# Substitutions in an antibody Fv modelled against S-adenosylmethionine decarboxylase proenzyme

Target, S-adenosylmethionine decarboxylase proenzyme from Bacillota (residues unprefixed): MAYSTYGRHITMDLREVAFEKLNDVRFLKEVMYEAAAQCGATVVGESFVQFSPQGVTGVLVLSESHLSIHTYPEEGFAAIDCYTCGYTVDPAVACDYLKAALGGRVVGYRALRRGSGAIEDLTTLHLAAANN

Starting Fv (heavy chain H: and light chain L:, each numbered sequentially): VH: EVQLVESGGGLVQPGGSLRLSCAASGFDVDDDYMNWVRQAPGKGLEWVSYIFDLSTNGYYADSVKGRFTISRDNAKNSLYLQMNSLRAEDTAVYYCARRKPGSSSAGRLGHWGQGTLVTVSS VL: DIQLTQSPSSLSASVGDRVTITCQASQDIEDYLNWYQQKPGKAPKLLIYDADKLHTGVPSRFSGSGSGTDFTFTISSLQPEDIATYYCQQDKPGTLYTFGGGTKVEIK

Computed backbone of the complex, before any changes:
Amino acid sequence: MAYSTYGRHITMDLREVAFEKLNDVRFLKEVMYEAAAQCGATVVGESFVQFSPQGVTGVLVLSESHLSIHTYPEEGFAAIDCYTCGYTVDPAVACDYLKAALGGRVVGYRALRRGSGAIEDLTTLHLAAANN
Amino acid sequence: EVQLVESGGGLVQPGGSLRLSCAASGFDVDDDYMNWVRQAPGKGLEWVSYIFDLSTNGYYADSVKGRFTISRDNAKNSLYLQMNSLRAEDTAVYYCARRKPGSSSAGRLGHWGQGTLVTVSS
Amino acid sequence: DIQLTQSPSSLSASVGDRVTITCQASQDIEDYLNWYQQKPGKAPKLLIYDADKLHTGVPSRFSGSGSGTDFTFTISSLQPEDIATYYCQQDKPGTLYTFGGGTKVEIK
Repeated sequence: MAYSTYGRHITMDLREVAFEKLNDVRFLKEVMYEAAAQCGATVVGESFVQFSPQGVTGVLVLSESHLSIHTYPEEGFAAIDCYTCGYTVDPAVACDYLKAALGGRVVGYRALRRGSGAIEDLTTLHLAAANN
Repeated sequence: EVQLVESGGGLVQPGGSLRLSCAASGFDVDDDYMNWVRQAPGKGLEWVSYIFDLSTNGYYADSVKGRFTISRDNAKNSLYLQMNSLRAEDTAVYYCARRKPGSSSAGRLGHWGQGTLVTVSS
Repeated sequence: DIQLTQSPSSLSASVGDRVTITCQASQDIEDYLNWYQQKPGKAPKLLIYDADKLHTGVPSRFSGSGSGTDFTFTISSLQPEDIATYYCQQDKPGTLYTFGGGTKVEIK
């Protein structure tokens, strides 16, 4: 059977996250692995960097695509994105876990469908379903 | 300060069930990795299971997967291990242990209970 | 699962001797390797975390080193109170935790 190019992509920005969480590469790696597990994704690779004087960039390579985070601890800010191919792994589950584990306040959010030639913004429908 | 107290051990027949409890004080069980580790008489330590942070999913050693279930009750600040289809090789002292997440200097499996004995015998 | 092979399984040494225990992982675990001491009838006690970091309150005669797959635990000058079984343990993210088989240390 032909494999579709269908994908779901969520971007999520958090503010008011504790400095100590955002500047701890070991903690961020742990919660990102758990987020991948929560959505049923399979991790096949990783790259995490702790910057000086602060900040972390982390990426998990998933069989289903990726999960990433970029932190600015001094601003209490994290930029998160999760892209998954196909229909079985929902990136919203991973992002929901990360929001819960990091805390803070969602200040930016987009839910996108990709792979059909146009990028469809499904954010309004997605947020309405999540807030029930 | 931090204390972990296991209970629920005892004698049970093969194929039976038992539920272990671990009462925690001095920290919240939903903030950390909570673990079960066992030690058969005269043998080494064997990791059994953990549950992390806000997760409802437990992780299990292959030797117990499908038979044991880890859970927690945040209102009672307690960790549980439901053990089903028990076998003789499950005979061990079962320890509850706490691991703090991240780079904390309190680190790794730094707090342990004193253990509760489970004996699986006809 | 990541296998940890600990050597030796037991040893006897004199007070004041340098004692060395090794732990070998079946795959790269970076520095996610911890060392525990267990005395008979007691719960394990953390000594070394993240391969080479001394846990609070642990005497400086204990040390650890290594990364990747090969790790070493050392007691620089064995004391009578160091009679115990020592375990390595790994907690690399994304893996199930595992312990080494243990090393029983006795005084001659």

All structures and binding effects here, however plausible, were computed rather than measured.

## H:Gly102Phe

A CDR-H3 substitution, H:Gly102Phe, gave a binder predicted to be far worse than the starting design, the first reference. The glycine backbone had hydrogen-bonded to target Glu30, whereas the variant could not be placed reliably. The site may have lacked room for a ring, or needed glycine's backbone freedom.

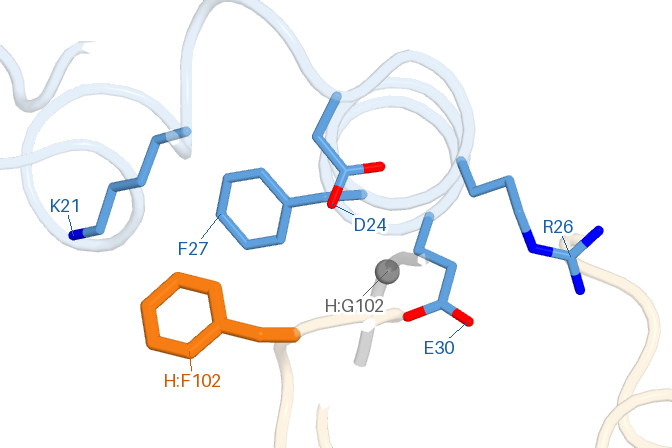
H:Gly102Phe is shown with the old residue in gray, the new in orange, and target residues, including Asp24, Phe27 and Glu30, in blue. The close-ups each come from a single predicted structure, whose polar contacts are dashed; the text counts only contacts that most of the models share.

## H:Leu54Val and H:Arg99Thr

In the presence of H:Leu54Val and H:Arg99Thr, predicted binding was greatly diminished. The CDR-H2 leucine had packed against target Ala100, and the CDR-H3 arginine had formed a salt bridge with Glu30. No dependable pose emerged. Valine's shorter reach, the lost charge, or both could have been responsible.

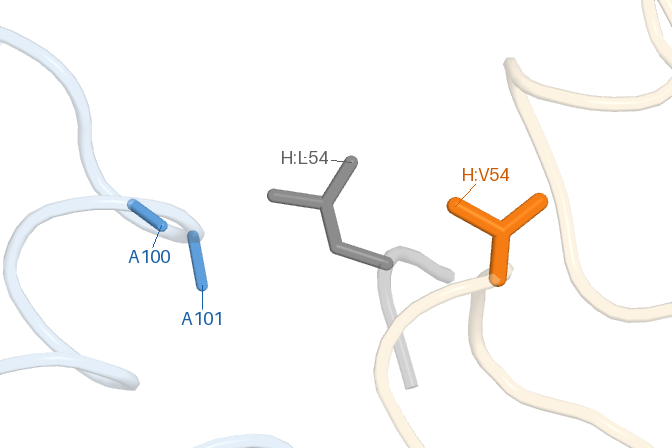
H:Leu54Val is shown by target Ala100 and Ala101, with the variant laid onto the earlier pose.

## H:Phe52Glu and H:Tyr59Ser

For the H:Phe52Glu and H:Tyr59Ser variant, the interface was computed to bind far worse, and its pose was uncertain. In CDR-H2, the phenylalanine had rested on Val31 and Glu34 of a target helix, while the tyrosine had packed against and hydrogen-bonded to Glu34. Removing both rings and adding an acid near Glu34 were plausible, but inseparable, costs.

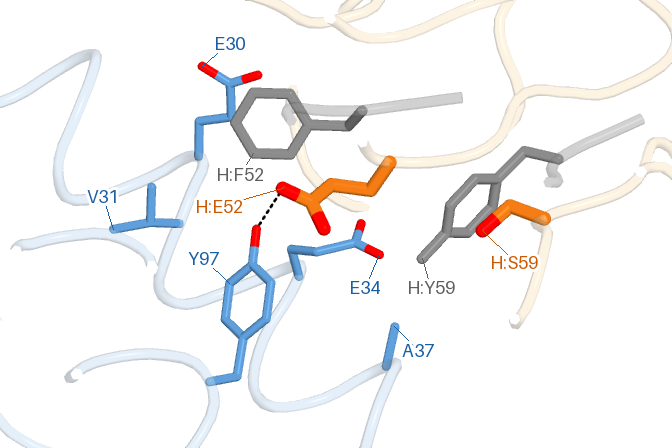
H:Phe52Glu and H:Tyr59Ser are shown near target Glu30, Val31 and Glu34.

## H:Gly102His

Another CDR-H3 substitution, H:Gly102His, yielded a much poorer binder in the model. No credible arrangement replaced the one in which glycine bonded to target Glu30. Since a polar ring fared like phenylalanine, size or backbone geometry seemed to matter more than polarity.

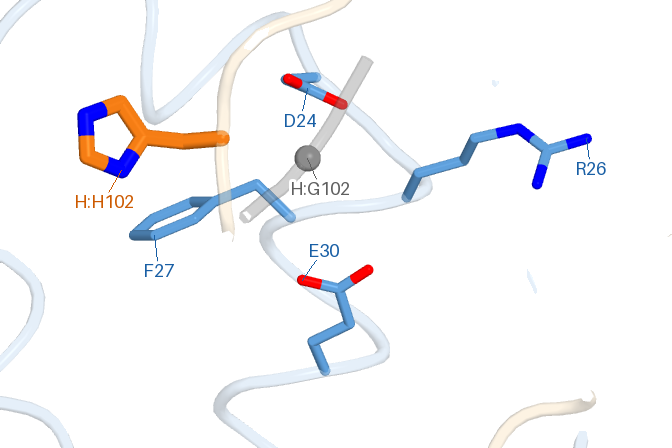
H:Gly102His is shown by target Asp24, Phe27 and Glu30, with the variant laid onto the earlier pose.

## H:Asp53Tyr

With H:Asp53Tyr in CDR-H2, predicted binding appeared unaffected. Aspartate had only grazed target Tyr97 and Ala101. Tyrosine packed against Phe27, Val31 and Ala101, hydrogen-bonded to Lys21 and the Ala101 backbone, and bonded through its own backbone to Tyr97. However, H:Leu54 lost its packing on Ala100, which may have offset these gains.

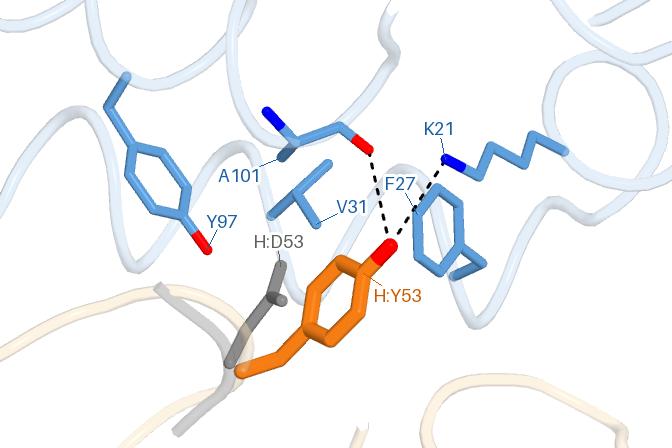
H:Asp53Tyr is shown among target Lys21, Phe27, Val31, Tyr97 and Ala101.

## H:Asp53Ile

For the H:Asp53Ile variant, the modelled interface bound better, and it became the reference. Where aspartate had scarcely met the target, isoleucine made a backbone hydrogen bond to Tyr97, and H:Leu54 gained packing on Ala101. A medium-sized nonpolar residue perhaps suited this largely hydrophobic patch without unseating its neighbor, as tyrosine had.

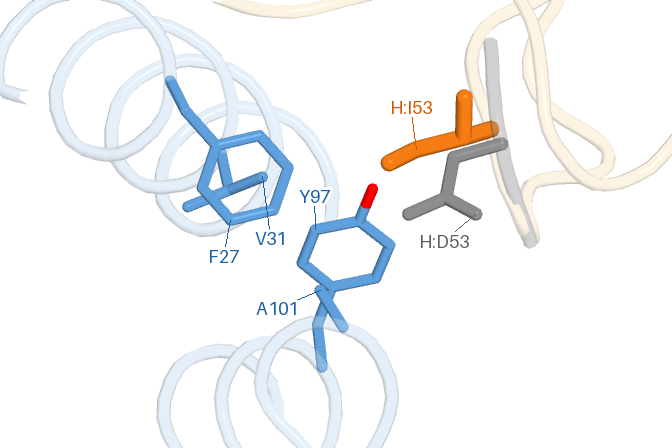
H:Asp53Ile is shown among target Phe27, Val31, Tyr97 and Ala101.

## L:Glu30Asp

A shortening in CDR-L1, L:Glu30Asp, was predicted to be a neutral change. The shorter acid lost the salt bridge to target Lys29 and remained near the like-charged Glu46. Elsewhere, H:Asn57 gained a hydrogen bond to Gln38, while H:Leu54 came off Ala101. The reference was retained.

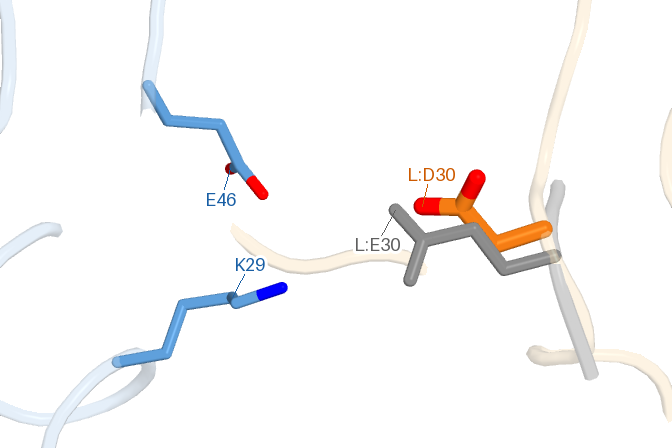
L:Glu30Asp is shown with target Lys29 and Glu46.

## H:Tyr33Lys and H:Lys100Gly

In the presence of H:Tyr33Lys and H:Lys100Gly, computed binding stayed about the same, and neither was kept. The CDR-H1 tyrosine's packing and hydrogen bond with target Glu30 gave way to a lysine salt bridge, but H:Gly102 lost its bond to that glutamate, possibly an even trade. Position H:100 in CDR-H3 made no stable contact before or after.

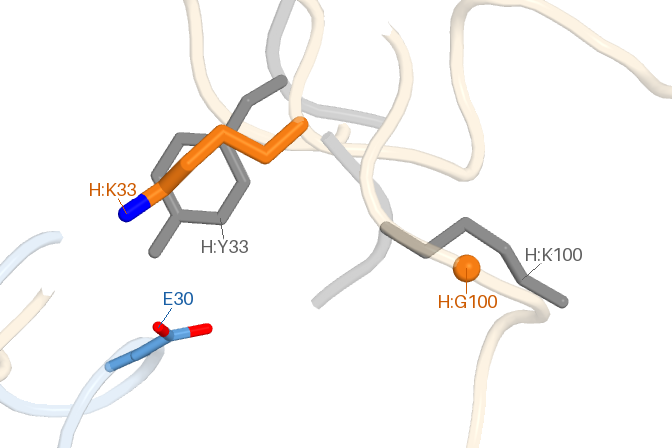
H:Tyr33Lys and H:Lys100Gly are shown with target Glu30.

## H:Gly102Ser and H:Arg108Lys

For the H:Gly102Ser and H:Arg108Lys variant, the interface was expected to bind worse. In CDR-H3, serine lost the backbone hydrogen bond to target Glu30, while lysine, like arginine, left a positive charge near Arg26. The result fitted a preference for glycine at H:102, although the second substitution may have contributed.

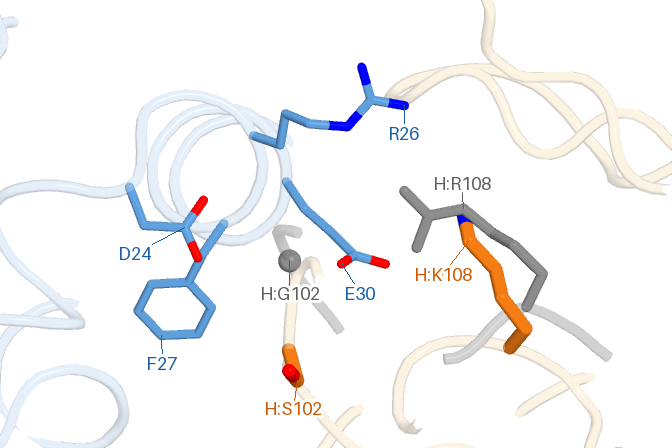
H:Gly102Ser and H:Arg108Lys are shown near target Asp24, Arg26, Phe27 and Glu30.

## L:His55Gln

A CDR-L2 substitution, L:His55Gln, was probably neutral according to the model. Neither residue had lasting contact with the target, consistent with a polar exchange outside the interface. The reference stood.

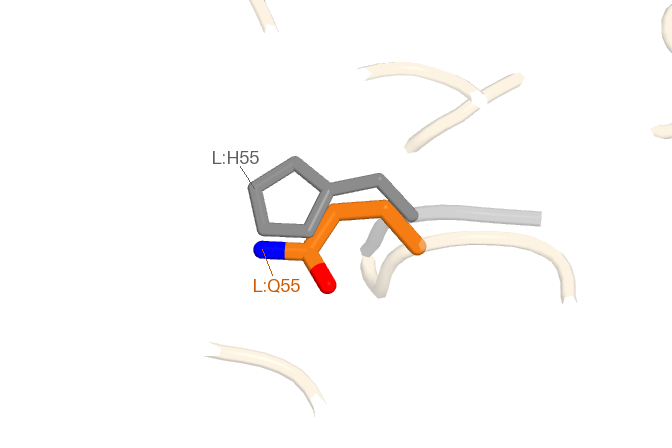
L:His55Gln is shown with no target residue close enough to draw.

## H:Tyr33Lys and L:His55Gln

With H:Tyr33Lys and L:His55Gln together, predicted binding was enhanced, and both joined H:Asp53Ile in the reference. Tyrosine's packing and hydrogen bond with target Glu30 disappeared, and neither new residue held a steady contact, so the contacts did not explain the gain. The glutamine had been neutral alone and the lysine was never tested alone, so the credit belonged to the pair.

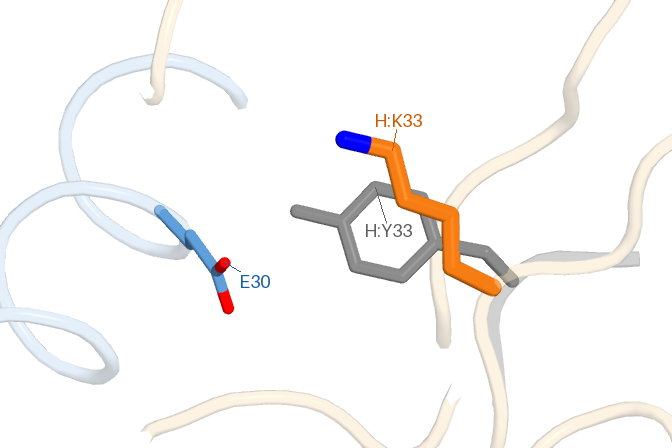
H:Tyr33Lys is shown with target Glu30.

## H:Ser104Gly and L:Gly94Ser

For the H:Ser104Gly and L:Gly94Ser variant, the computed interface bound worse. Position H:104 in CDR-H3 lost a faint contact with target Asp24, while L:94 in CDR-L3 went from brushing target Tyr33 to packing against it. Adding or removing glycine can alter a loop's preferred shape, which may have outweighed the new packing.

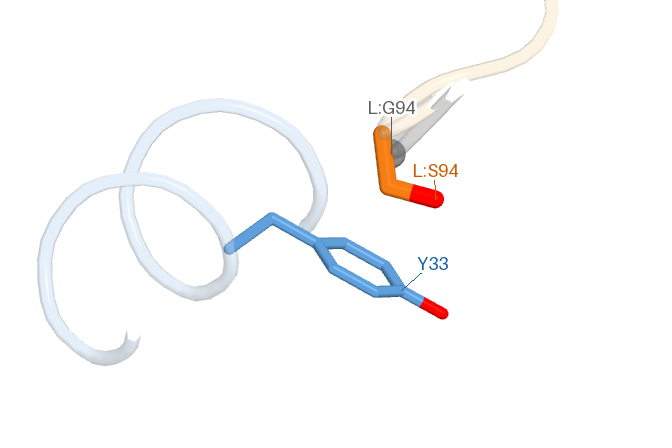
L:Gly94Ser is shown beside target Tyr33.

## H:Asn57Lys and H:Arg108Ile

Paired changes in CDR-H2 and CDR-H3, H:Asn57Lys and H:Arg108Ile, gave a far worse predicted binder. Asparagine's hydrogen bond to target Glu34 was replaced by one from lysine to the Ala37 backbone. Isoleucine removed a like charge near Arg26, but also arginine's packing there.

H:Leu54 and H:Ser55 lost packing on Ala101 and Glu34, respectively. New salt bridges, from H:Lys33 to Glu30 and L:Asp31 to Arg26, apparently could not compensate for the disturbed fit.

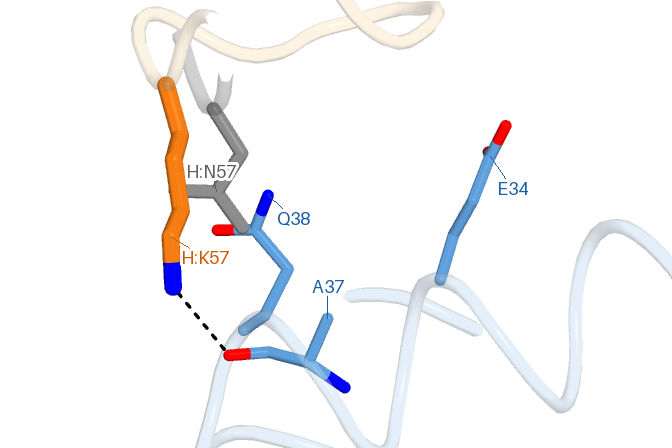
H:Asn57Lys is shown with target Glu34, Ala37 and Gln38.

## L:Asp52Ser

In the presence of L:Asp52Ser, modelled binding was essentially unchanged. This CDR-L2 position did not engage the target with either side chain, so its charge seemed to matter little. The substitution was not carried forward.

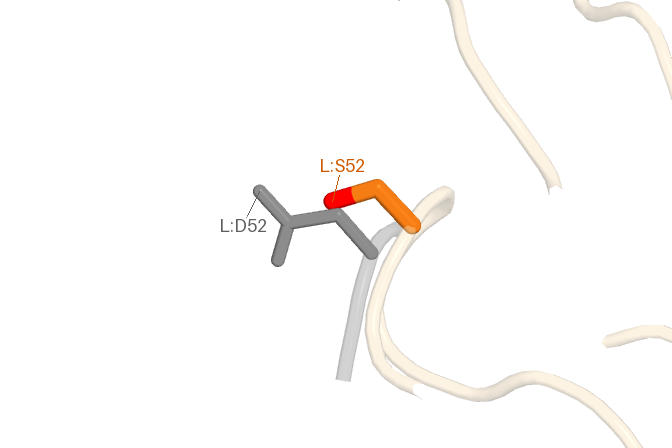
L:Asp52Ser is shown with no target residue near enough to draw.

## H:Phe52Gly

For the H:Phe52Gly variant, the interface was predicted to bind worse. The ring had covered target Glu30, Val31 and Glu34, whereas glycine only skimmed Glu34. Backbone hydrogen bonds from H:Gly102 to Glu30 and L:Asp91 to Arg26 also vanished, although L:Asp31 gained a salt bridge to Arg26. This single substitution suggested that the ring helped seat the Fv on the helix.

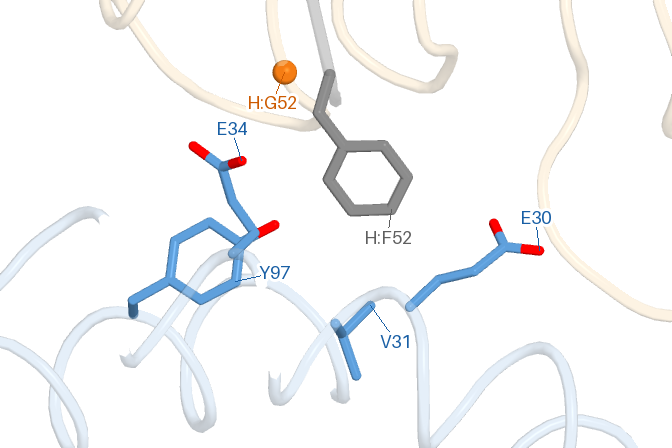
H:Phe52Gly is shown near target Glu30, Val31, Glu34 and Tyr97.

## H:Ser103Phe

An enlargement in CDR-H3, H:Ser103Phe, produced a weaker binder in the computation. Serine had hydrogen-bonded through both backbone and side chain to Asp24, in a target loop. Phenylalanine, which has no hydroxyl, hardly reached that acid. H:Gly102 and L:Asp91 also lost their backbone bonds, and salt bridges gained by H:Lys33 and L:Asp31 seemingly fell short of repaying the loss.

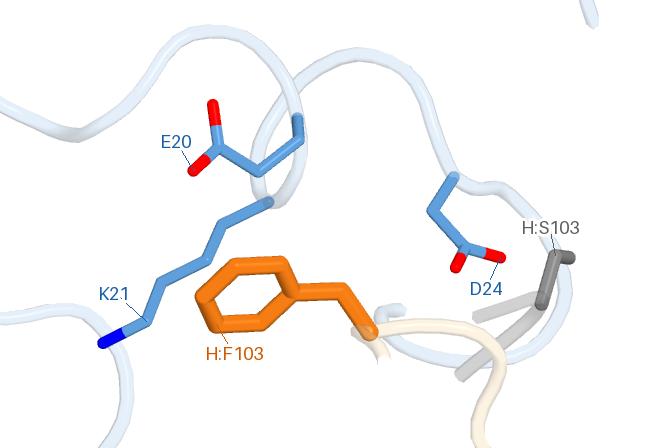
H:Ser103Phe is shown by target Glu20, Lys21 and Asp24, with the old binder laid onto the new pose.

## L:Tyr97Ser

With L:Tyr97Ser in CDR-L3, predicted binding improved, and the variant became the reference. Neither residue touched the target consistently, and H:Ser103 lost its side-chain hydrogen bond to Asp24 while keeping the backbone one. The contacts therefore left the gain unexplained, though an indirect effect on loop packing was possible.

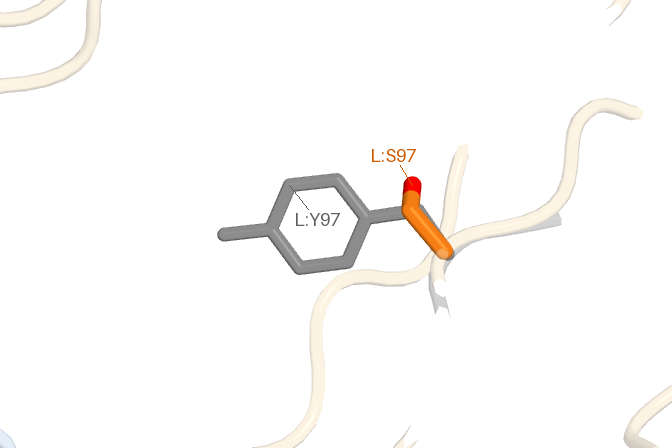
L:Tyr97Ser is shown with no target residue within drawing range.

## The resulting design

The best design carried H:Tyr33Lys, H:Asp53Ile, L:His55Gln and L:Tyr97Ser. It had a confidently modelled interface and was predicted to bind far better than the start.

Final Fv: VH: EVQLVESGGGLVQPGGSLRLSCAASGFDVDDDKMNWVRQAPGKGLEWVSYIFILSTNGYYADSVKGRFTISRDNAKNSLYLQMNSLRAEDTAVYYCARRKPGSSSAGRLGHWGQGTLVTVSS VL: DIQLTQSPSSLSASVGDRVTITCQASQDIEDYLNWYQQKPGKAPKLLIYDADKLQTGVPSRFSGSGSGTDFTFTISSLQPEDIATYYCQQDKPGTLSTFGGGTKVEIK

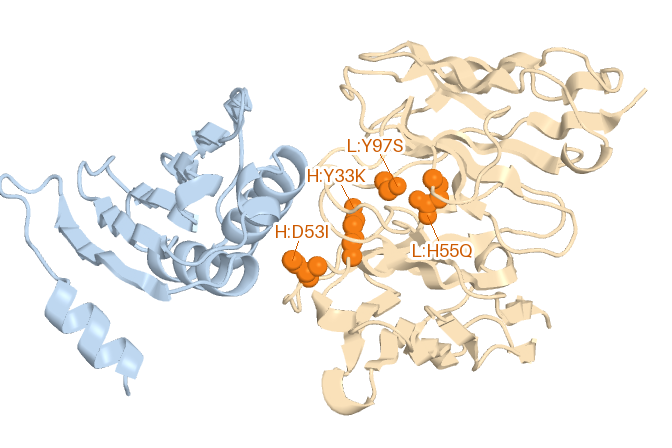
The whole final complex is shown with the target pale blue, the binder pale orange, and side chains that differ from the start as orange spheres.

## What the predictions favored

Along the target helix bearing Glu30, Val31 and Glu34, the predictions favored a large nonpolar ring at H:Phe52. Hydrogen-bonding side chains at H:Ser55, H:Asn57 and H:Tyr59 surrounded Glu34, though none was tested alone. Beside target Tyr97, Ala100 and Ala101, the preference was for medium-sized aliphatic residues, H:Ile53 and H:Leu54.

In CDR-H3, the models favored glycine at H:102, bonded to Glu30, and a small polar residue at H:103. The backbones of H:Ser103 and H:Ser104 held Asp24, while H:Pro101 lay on Phe27.

The light chain met the basic residues with acids: L:Asp50 and L:Asp91 paired with Arg26, and L:Glu30 with Lys29, although that last bridge seemed dispensable. L:Tyr32 and L:Pro93 added packing. The retained H:Lys33, L:Gln55 and L:Ser97 made no steady contact, so they offered no clear rule about the target's surface.

The predictions argued against bulk at H:102 or H:103, removal of the H:52 ring, and paired changes that disturbed CDR-H2 contacts. Extra salt bridges or packing did not by themselves improve predicted binding when existing contacts were lost in exchange.